The target is a BolA-like protein from Saccharomycetales.

Target sequence: MWKIAIRRYTTLGLDPAEKHIYDKLQKALDPKSLFVKDVSGGCGSMYAINIESKAFNGINVVKQHRLVNSILKDEISKWHGLQLVTKPVKD

Starting binder sequence: QKHFYKLEEGPFDPNNPKKSAKKLIKRVIKKYPFLKKSKIEKEIDKIPPNNVPQSYQIKIKLDDGKEYIIIFLPDKNGKGRVYLEQLN

Predicted starting complex, target first:
């Protein structure tokens, strides 16, 4: 049983902390595309996030980044840093 | 008024983000000496090479327990802006 769960986790390519961040952003912003990666060598202290969502339409990039930061407030308080890309969805 | 401030802007070369961020921080620290230069530079050194996000955000905890995010936001015109957000 645990072999199957471990294999499925590995197949997704996200560790548990990355999956937590991914799921939280997926629920909050319903993104068209979303990329989450721990860039601290597995320490869970710095993340790169690229996110494309209609929630960013009509607001400037500073406001887009503040929106992401507000959603991840508790997580960011535990990190050393964040590298962020946000994109509105073009029609 | 809710703990989010624009601190500075100046030249930012997207091909040299660590060097650019360190130059901007020298100007920020002259205006806001309560920010600890060595702690900020240590976090800048962790920026991965060849990665150019829209923002670099680093968390700093000062000796009095106050925590901040410093946000570097390069633009396409060779400029960068620096913001500060207080967490607590």
């Amino acid at each position: 049983m645990w072999k199957i769960a471990i294999r499925r986790y590995t197949t997704l390519g996200l560790d548990p902390a990355e999956k937590h961040i991914y799921d939280k952003l997926q629920k909050a912003l319903d993104p068209k595309s979303l990329f989450v990666k721990d860039v601290s060598g597995g320490c869970g202290s710095m993340y790169a996030i690229n996110i494309e969502s209609k929630a960013f339409n009509g607001i400037n990039v500073v406001k887009q980044h503040r929106l992401v930061n507000s959603i991840l407030k508790d997580e960011i308080s535990k990190w050393h840093g964040l590298q962020l890309v946000t994109k509105p969805v073009k029609d | 008024q809710k703990h989010f401030y624009k601190l500075e802007e100046g030249p930012f070369d997207p091909n040299n983000p660590k060097k650019s961020a360190k130059k901007l921080i020298k100007r920020v620290i002259k205006k806001y000496p309560f920010l600890k230069k060595s702690k900020i530079e240590k976090e800048i050194d962790k920026i991965p090479p060849n990665n150019v996000p829209q923002s670099y955000q680093i968390k700093i905890k000062l000796d009095d327990g106050k925590e901040y995010i410093i946000i570097f936001l390069p633009d396409k015109n060779g400029k960068g802006r620096v913001y500060l957000e207080q967490l607590n």

Every structure and binding outcome described here is a computational prediction, not a measurement.

## Variant 1: Lys59→Arg

With Lys59→Arg in the binder's second strand, predicted binding comes out about equal to that of the starting design. Both residues pair backbones with target His80 and hydrogen-bond to the backbone of target Ser77. Arginine also bonds to the backbone of target Trp79, but the added contact brings no evident benefit. The starting design remains the current lead.

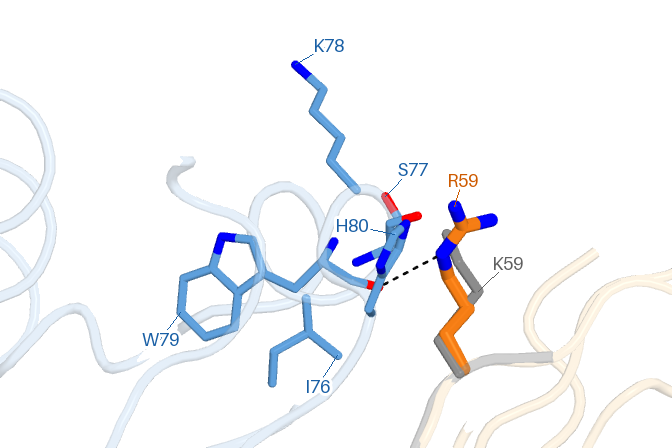
Lys59→Arg near target Ser77, Trp79 and His80, with the old side chain in gray, the new one in orange and target residues in blue. Each close-up shows one of several predicted models, with close polar atoms joined by dashes; the description keeps to bonds found in a majority of the models.

## Variant 2: Gln57→Lys

The Gln57→Lys variant is predicted to be severely impaired in binding. Gln57, also in the binder's second strand, hydrogen-bonds to target Asn69, and both pairs backbones with and rests against target Leu82. With lysine, no reliable complex emerges. A longer, charged side chain may be a poor replacement for the neutral amide.

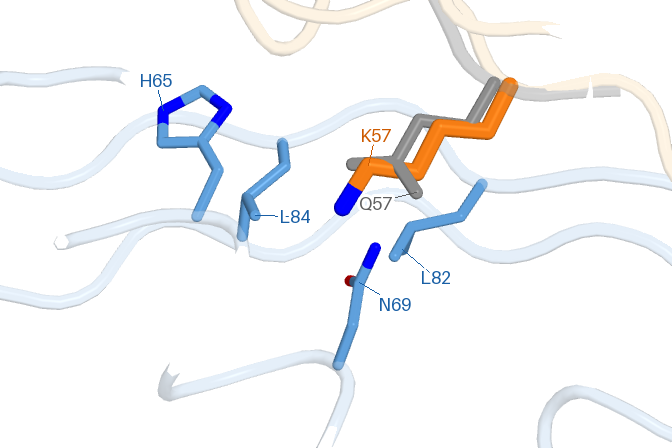
Gln57→Lys, laid onto the earlier pose, near target Asn69 and Leu82.

## Variant 3: Ser55→Val

In the predictions, Ser55→Val appears to compromise binding badly. On the same binder strand, Ser55 hydrogen-bonds to target His65 and pairs backbones with target Leu84. The valine variant cannot be placed with confidence, perhaps because valine lacks the hydroxyl and adds a bulky branch.

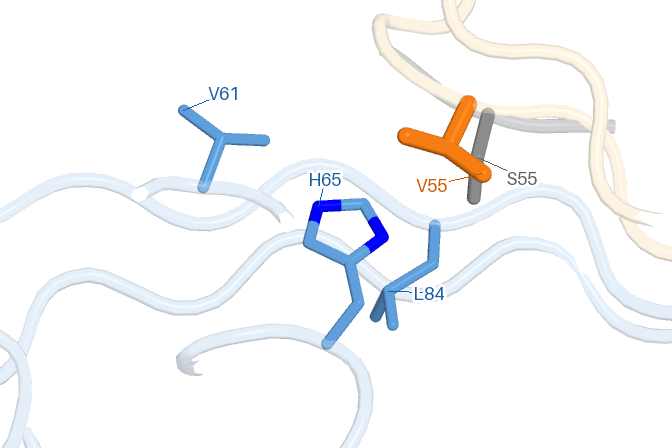
Ser55→Val near target Val61, His65 and Leu84.

## Variant 4: Gln57→Asn

Gln57→Asn is predicted to be affinity-lowering. Asparagine keeps the hydrogen bond to target Asn69 and the contacts with target Leu82, so no missing interaction explains the drop. Being a carbon shorter, it may reach the same partners with poorer geometry.

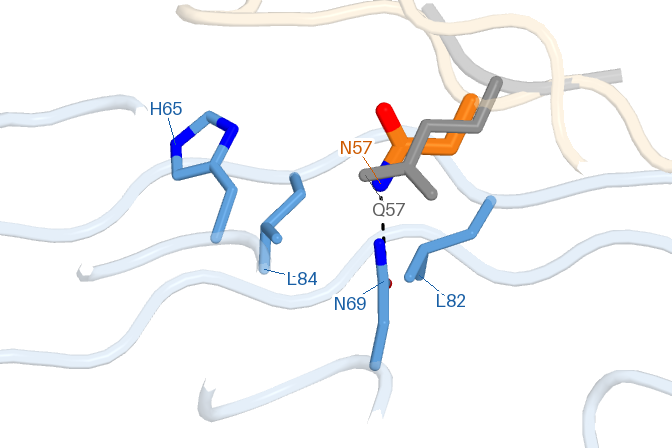
Gln57→Asn near target Asn69 and Leu82.

## Variant 5: Gln57→Phe

Gln57→Phe is expected to render the binder far less potent at binding the target. No dependable pose is found, so the new contacts are unknown. The ring cannot reproduce glutamine's hydrogen bond to target Asn69 and may be too large for the site.

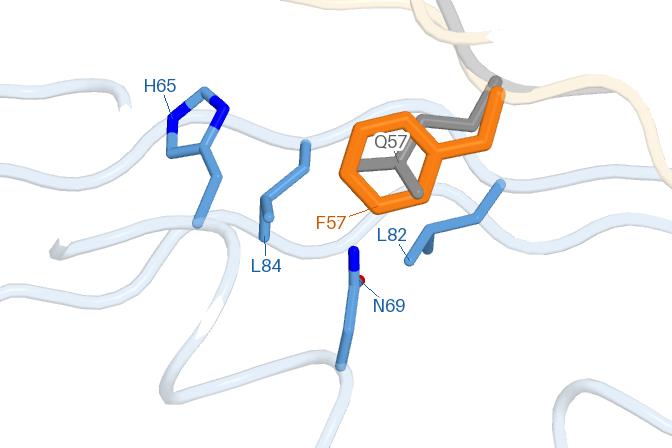
Gln57→Phe near target His65, Asn69 and Leu82.

## Variant 6: Phe4→Asp

The computed binding call for Phe4→Asp is a loss. Phe4, in the binder's first strand, lies against target Val62 and Arg66, whereas aspartate makes no lasting contact with the target. A salt bridge appears between binder Glu85 and target Arg66, but it seems not to make up for the lost aromatic packing.

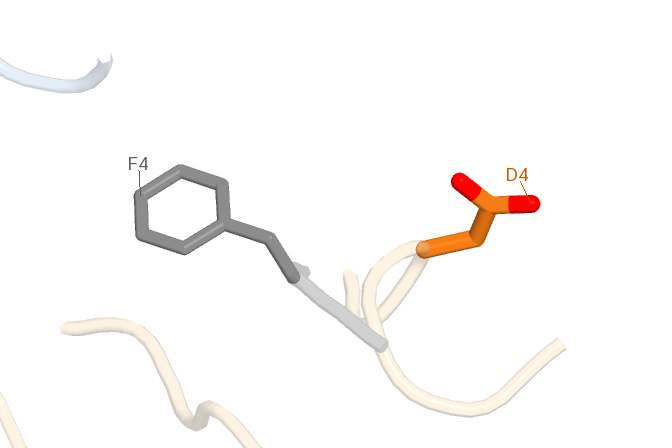
Phe4→Asp, with the old binder laid onto the new pose and no target residue close enough to draw.

## Variant 7: Glu43→Arg

With Glu43→Arg, predicted binding comes out much stronger than for the current lead. Glu43, in the binder's second helix, only grazes target His80, while arginine settles against it. Arginine's length and flat guanidinium group plausibly suit the histidine ring, though the charge reversal may also matter. This variant becomes the current lead, and the following variants all carry Arg43.

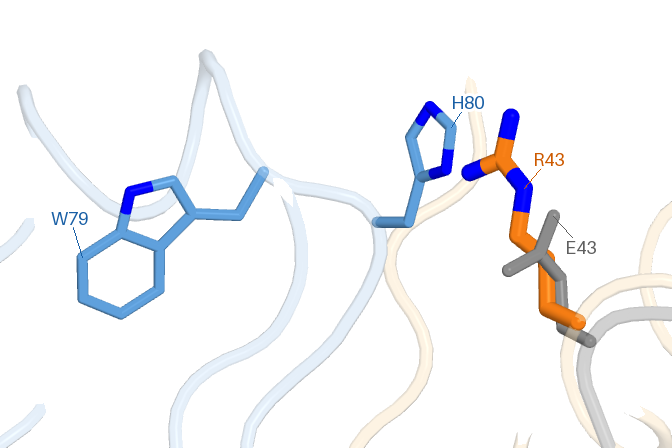
Glu43→Arg near target Trp79 and His80.

## Variant 8: Gln57→Leu

Modelled binding of the Gln57→Leu variant is greatly impaired. Leucine preserves the backbone pairing and packing with target Leu82 but gives up the hydrogen bond to target Asn69. Binder Ile69 also shifts its contact from target Ile76 to Asn69. Packing alone is apparently insufficient at position 57.

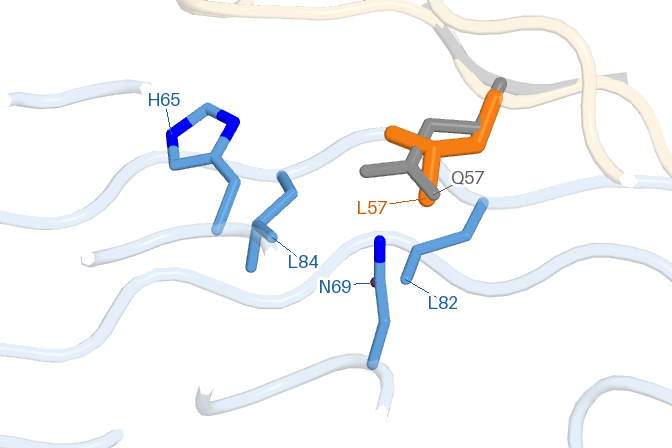
Gln57→Leu near target Asn69 and Leu82.

## Variant 9: Ser55→Thr

As modelled, Ser55→Thr appears to weaken binding sharply. Threonine still pairs backbones with target Leu84, but it leans on target His65 instead of hydrogen-bonding to it. Binder Pro48 also loses contact with target Gln83. The extra methyl group may keep the hydroxyl from pointing where serine's does.

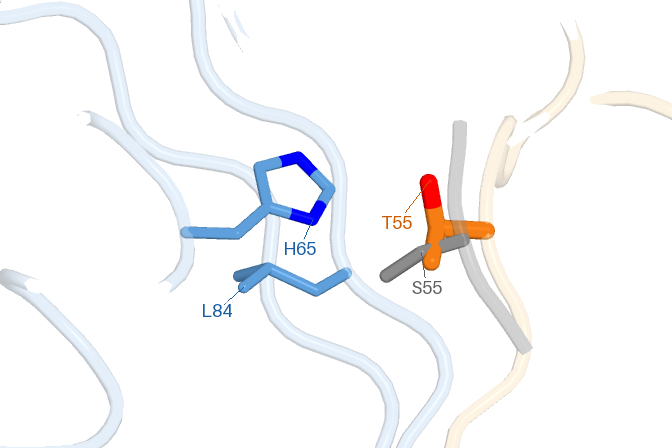
Ser55→Thr near target His65 and Leu84.

## Variant 10: Ser55→Gly

Ser55→Gly is computed to be strongly affinity-lowering. No trustworthy pose results. Glycine cannot crowd the site, so excess bulk is not the only hazard here. It removes the hydroxyl that bonds to target His65, and its flexibility may loosen the strand that pairs with target Leu84.

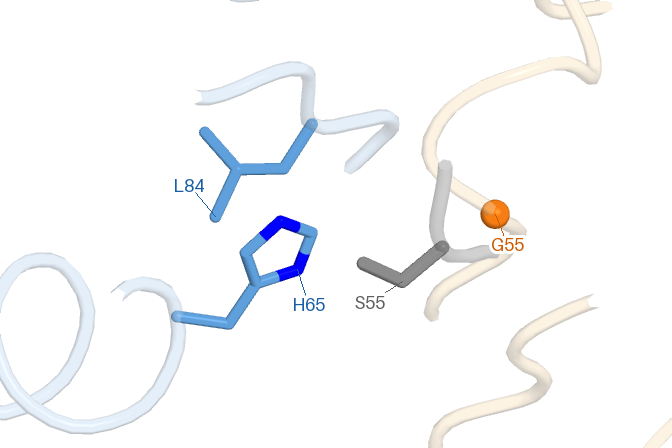
Ser55→Gly, laid onto the earlier pose, near target His65 and Leu84.

## Variant 11: Ser55→Asn

Ser55→Asn is predicted to make the design a much less potent binder. Asparagine keeps serine's bonds to target His65 and Leu84, and even adds contacts with both. However, binder Gln54 loses its hydrogen bond to target His65 and its backbone pairing with target Leu84, and binder Pro53 parts from target Gln83. The larger side chain seems to fit only at its neighbours' expense.

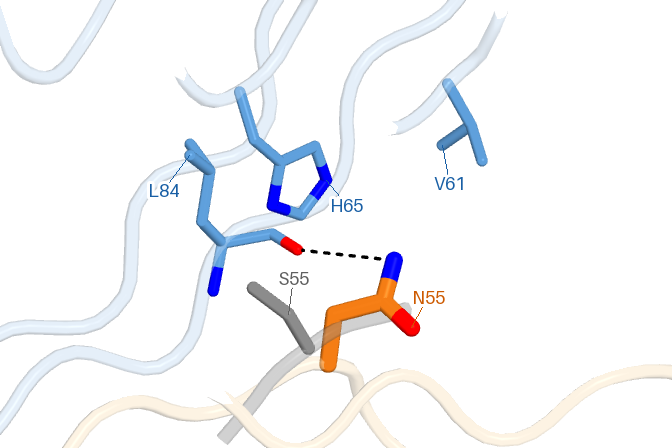
Ser55→Asn near target Val61, His65 and Leu84.

## Variant 12: Arg81→Leu

The binding prediction for Arg81→Leu is a large loss. Arg81, in the binder's fourth strand, just brushes target Val61 and Val62, and leucine holds no persistent contact with the target. These contacts do not explain so large an effect.

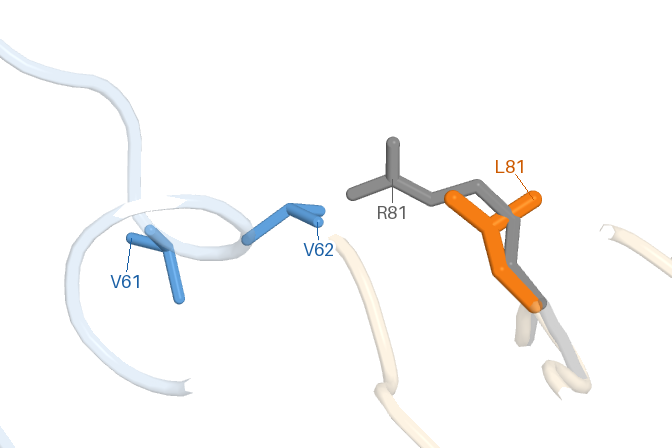
Arg81→Leu near target Val61 and Val62.

## Variant 13: Leu87→Ile

With Leu87→Ile, computed binding comes out about level with the current lead. Either side chain at this binder loop position rests on target Ser77, which suggests that the site tolerates both shapes. Binder Glu67 gains a hydrogen bond to target Ser77 without clear benefit, and the substitution is not carried forward.

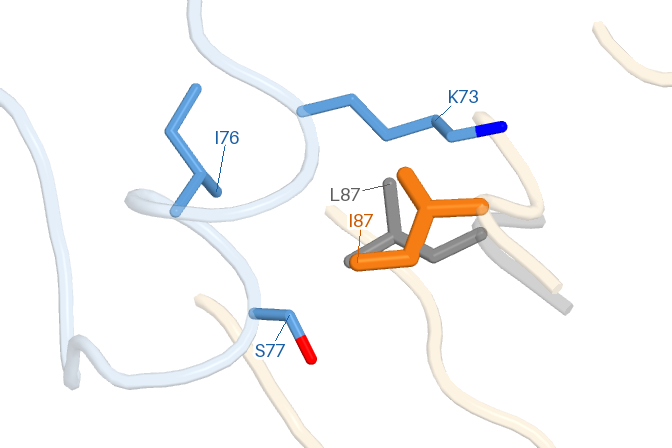
Leu87→Ile near target Lys73, Ile76 and Ser77.

## Variant 14: Gln57→Tyr

The Gln57→Tyr variant is heavily impaired in predicted binding. Like the phenylalanine variant, it yields no convincing complex. Tyrosine can hydrogen-bond, but its hydroxyl sits beyond a rigid ring and probably cannot stand in for the amide that meets target Asn69.

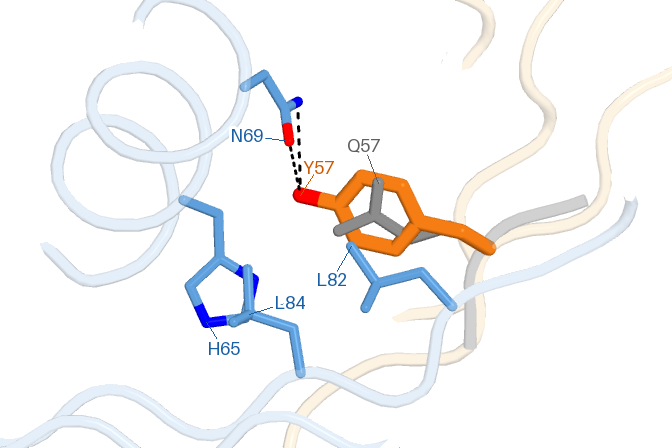
Gln57→Tyr near target His65, Asn69 and Leu82.

## Variant 15: Pro53→Met

In the calculations, Pro53→Met appears to compromise binding severely. Pro53, in the loop entering the binder's second strand, sits against target Gln83, whereas methionine only skims target Val85. Binder Gln54 also loses hydrogen bonds to target His65 and Thr86. Proline's rigid ring may hold the start of the strand in place.

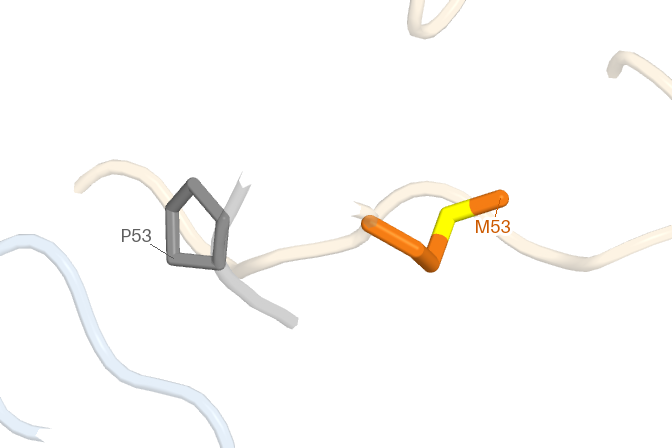
Pro53→Met, with the old binder laid onto the new pose and no target residue near enough to show.

## Variant 16: Lys46→Glu

Lys46→Glu is predicted to be affinity-enhancing. Lys46, in the binder's second helix, hardly reaches target Met46, while glutamate lies against target His80 and hydrogen-bonds to it. A carboxylate is a good acceptor for a histidine NH, which may outweigh the lost contact between binder Leu73 and target Val62. This variant becomes the current lead.

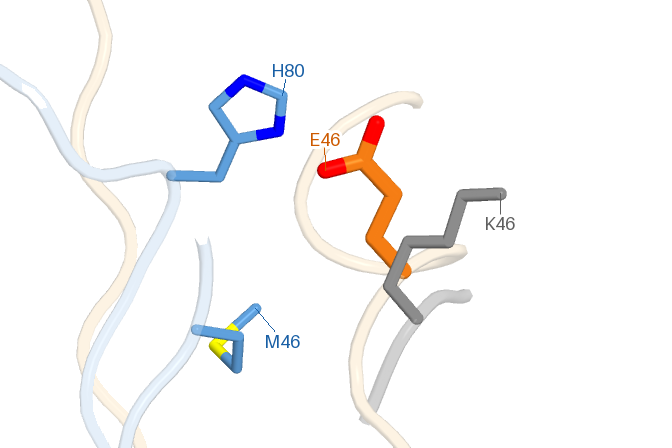
Lys46→Glu near target Met46 and His80.

## The final design

The best design overall combines Glu43→Arg and Lys46→Glu. It is predicted to bind far better than the starting design, and its interface is modelled with confidence.

Final binder sequence: QKHFYKLEEGPFDPNNPKKSAKKLIKRVIKKYPFLKKSKIEKRIDEIPPNNVPQSYQIKIKLDDGKEYIIIFLPDKNGKGRVYLEQLN

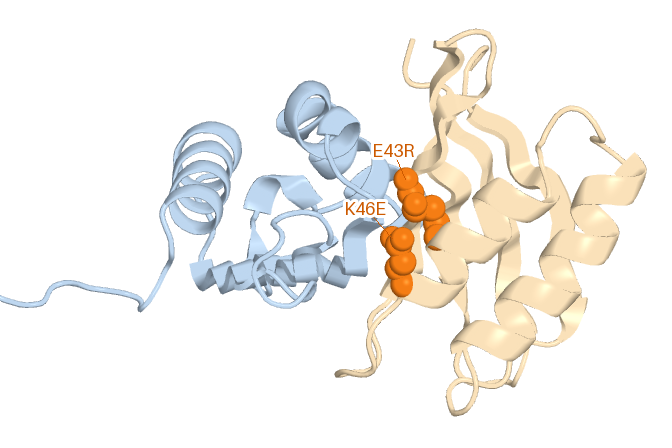
The whole final complex, with the target in pale blue, the binder in pale orange and the side chains from Glu43→Arg and Lys46→Glu as orange spheres.

## What this target wants from a binder

The predictions favor a binder strand whose positions 54, 55, 57 and 59 pair with the backbone of target His80, Leu82 and Leu84. Among the residues tried, position 55 needs serine's small hydroxyl facing target His65, and position 57 needs glutamine's amide and reach toward target Asn69. Even the close relatives threonine and asparagine, respectively, fall short. Position 59 accepts lysine or arginine.

Around this strand, the predictions favor proline at binder position 53 against target Gln83, and phenylalanine over aspartate at position 4 against target Val62 and Arg66. They also favor keeping binder Arg81, for reasons its contacts leave unclear. Both predicted gains come from helix positions that had little contact and now engage target His80, through arginine at 43 and glutamate at 46.

The changes to avoid, by these predictions, are resizing the side chains at 55 and 57, removing their polar groups, and disturbing the hydrogen bonds of binder Gln54, even in exchange for new contacts.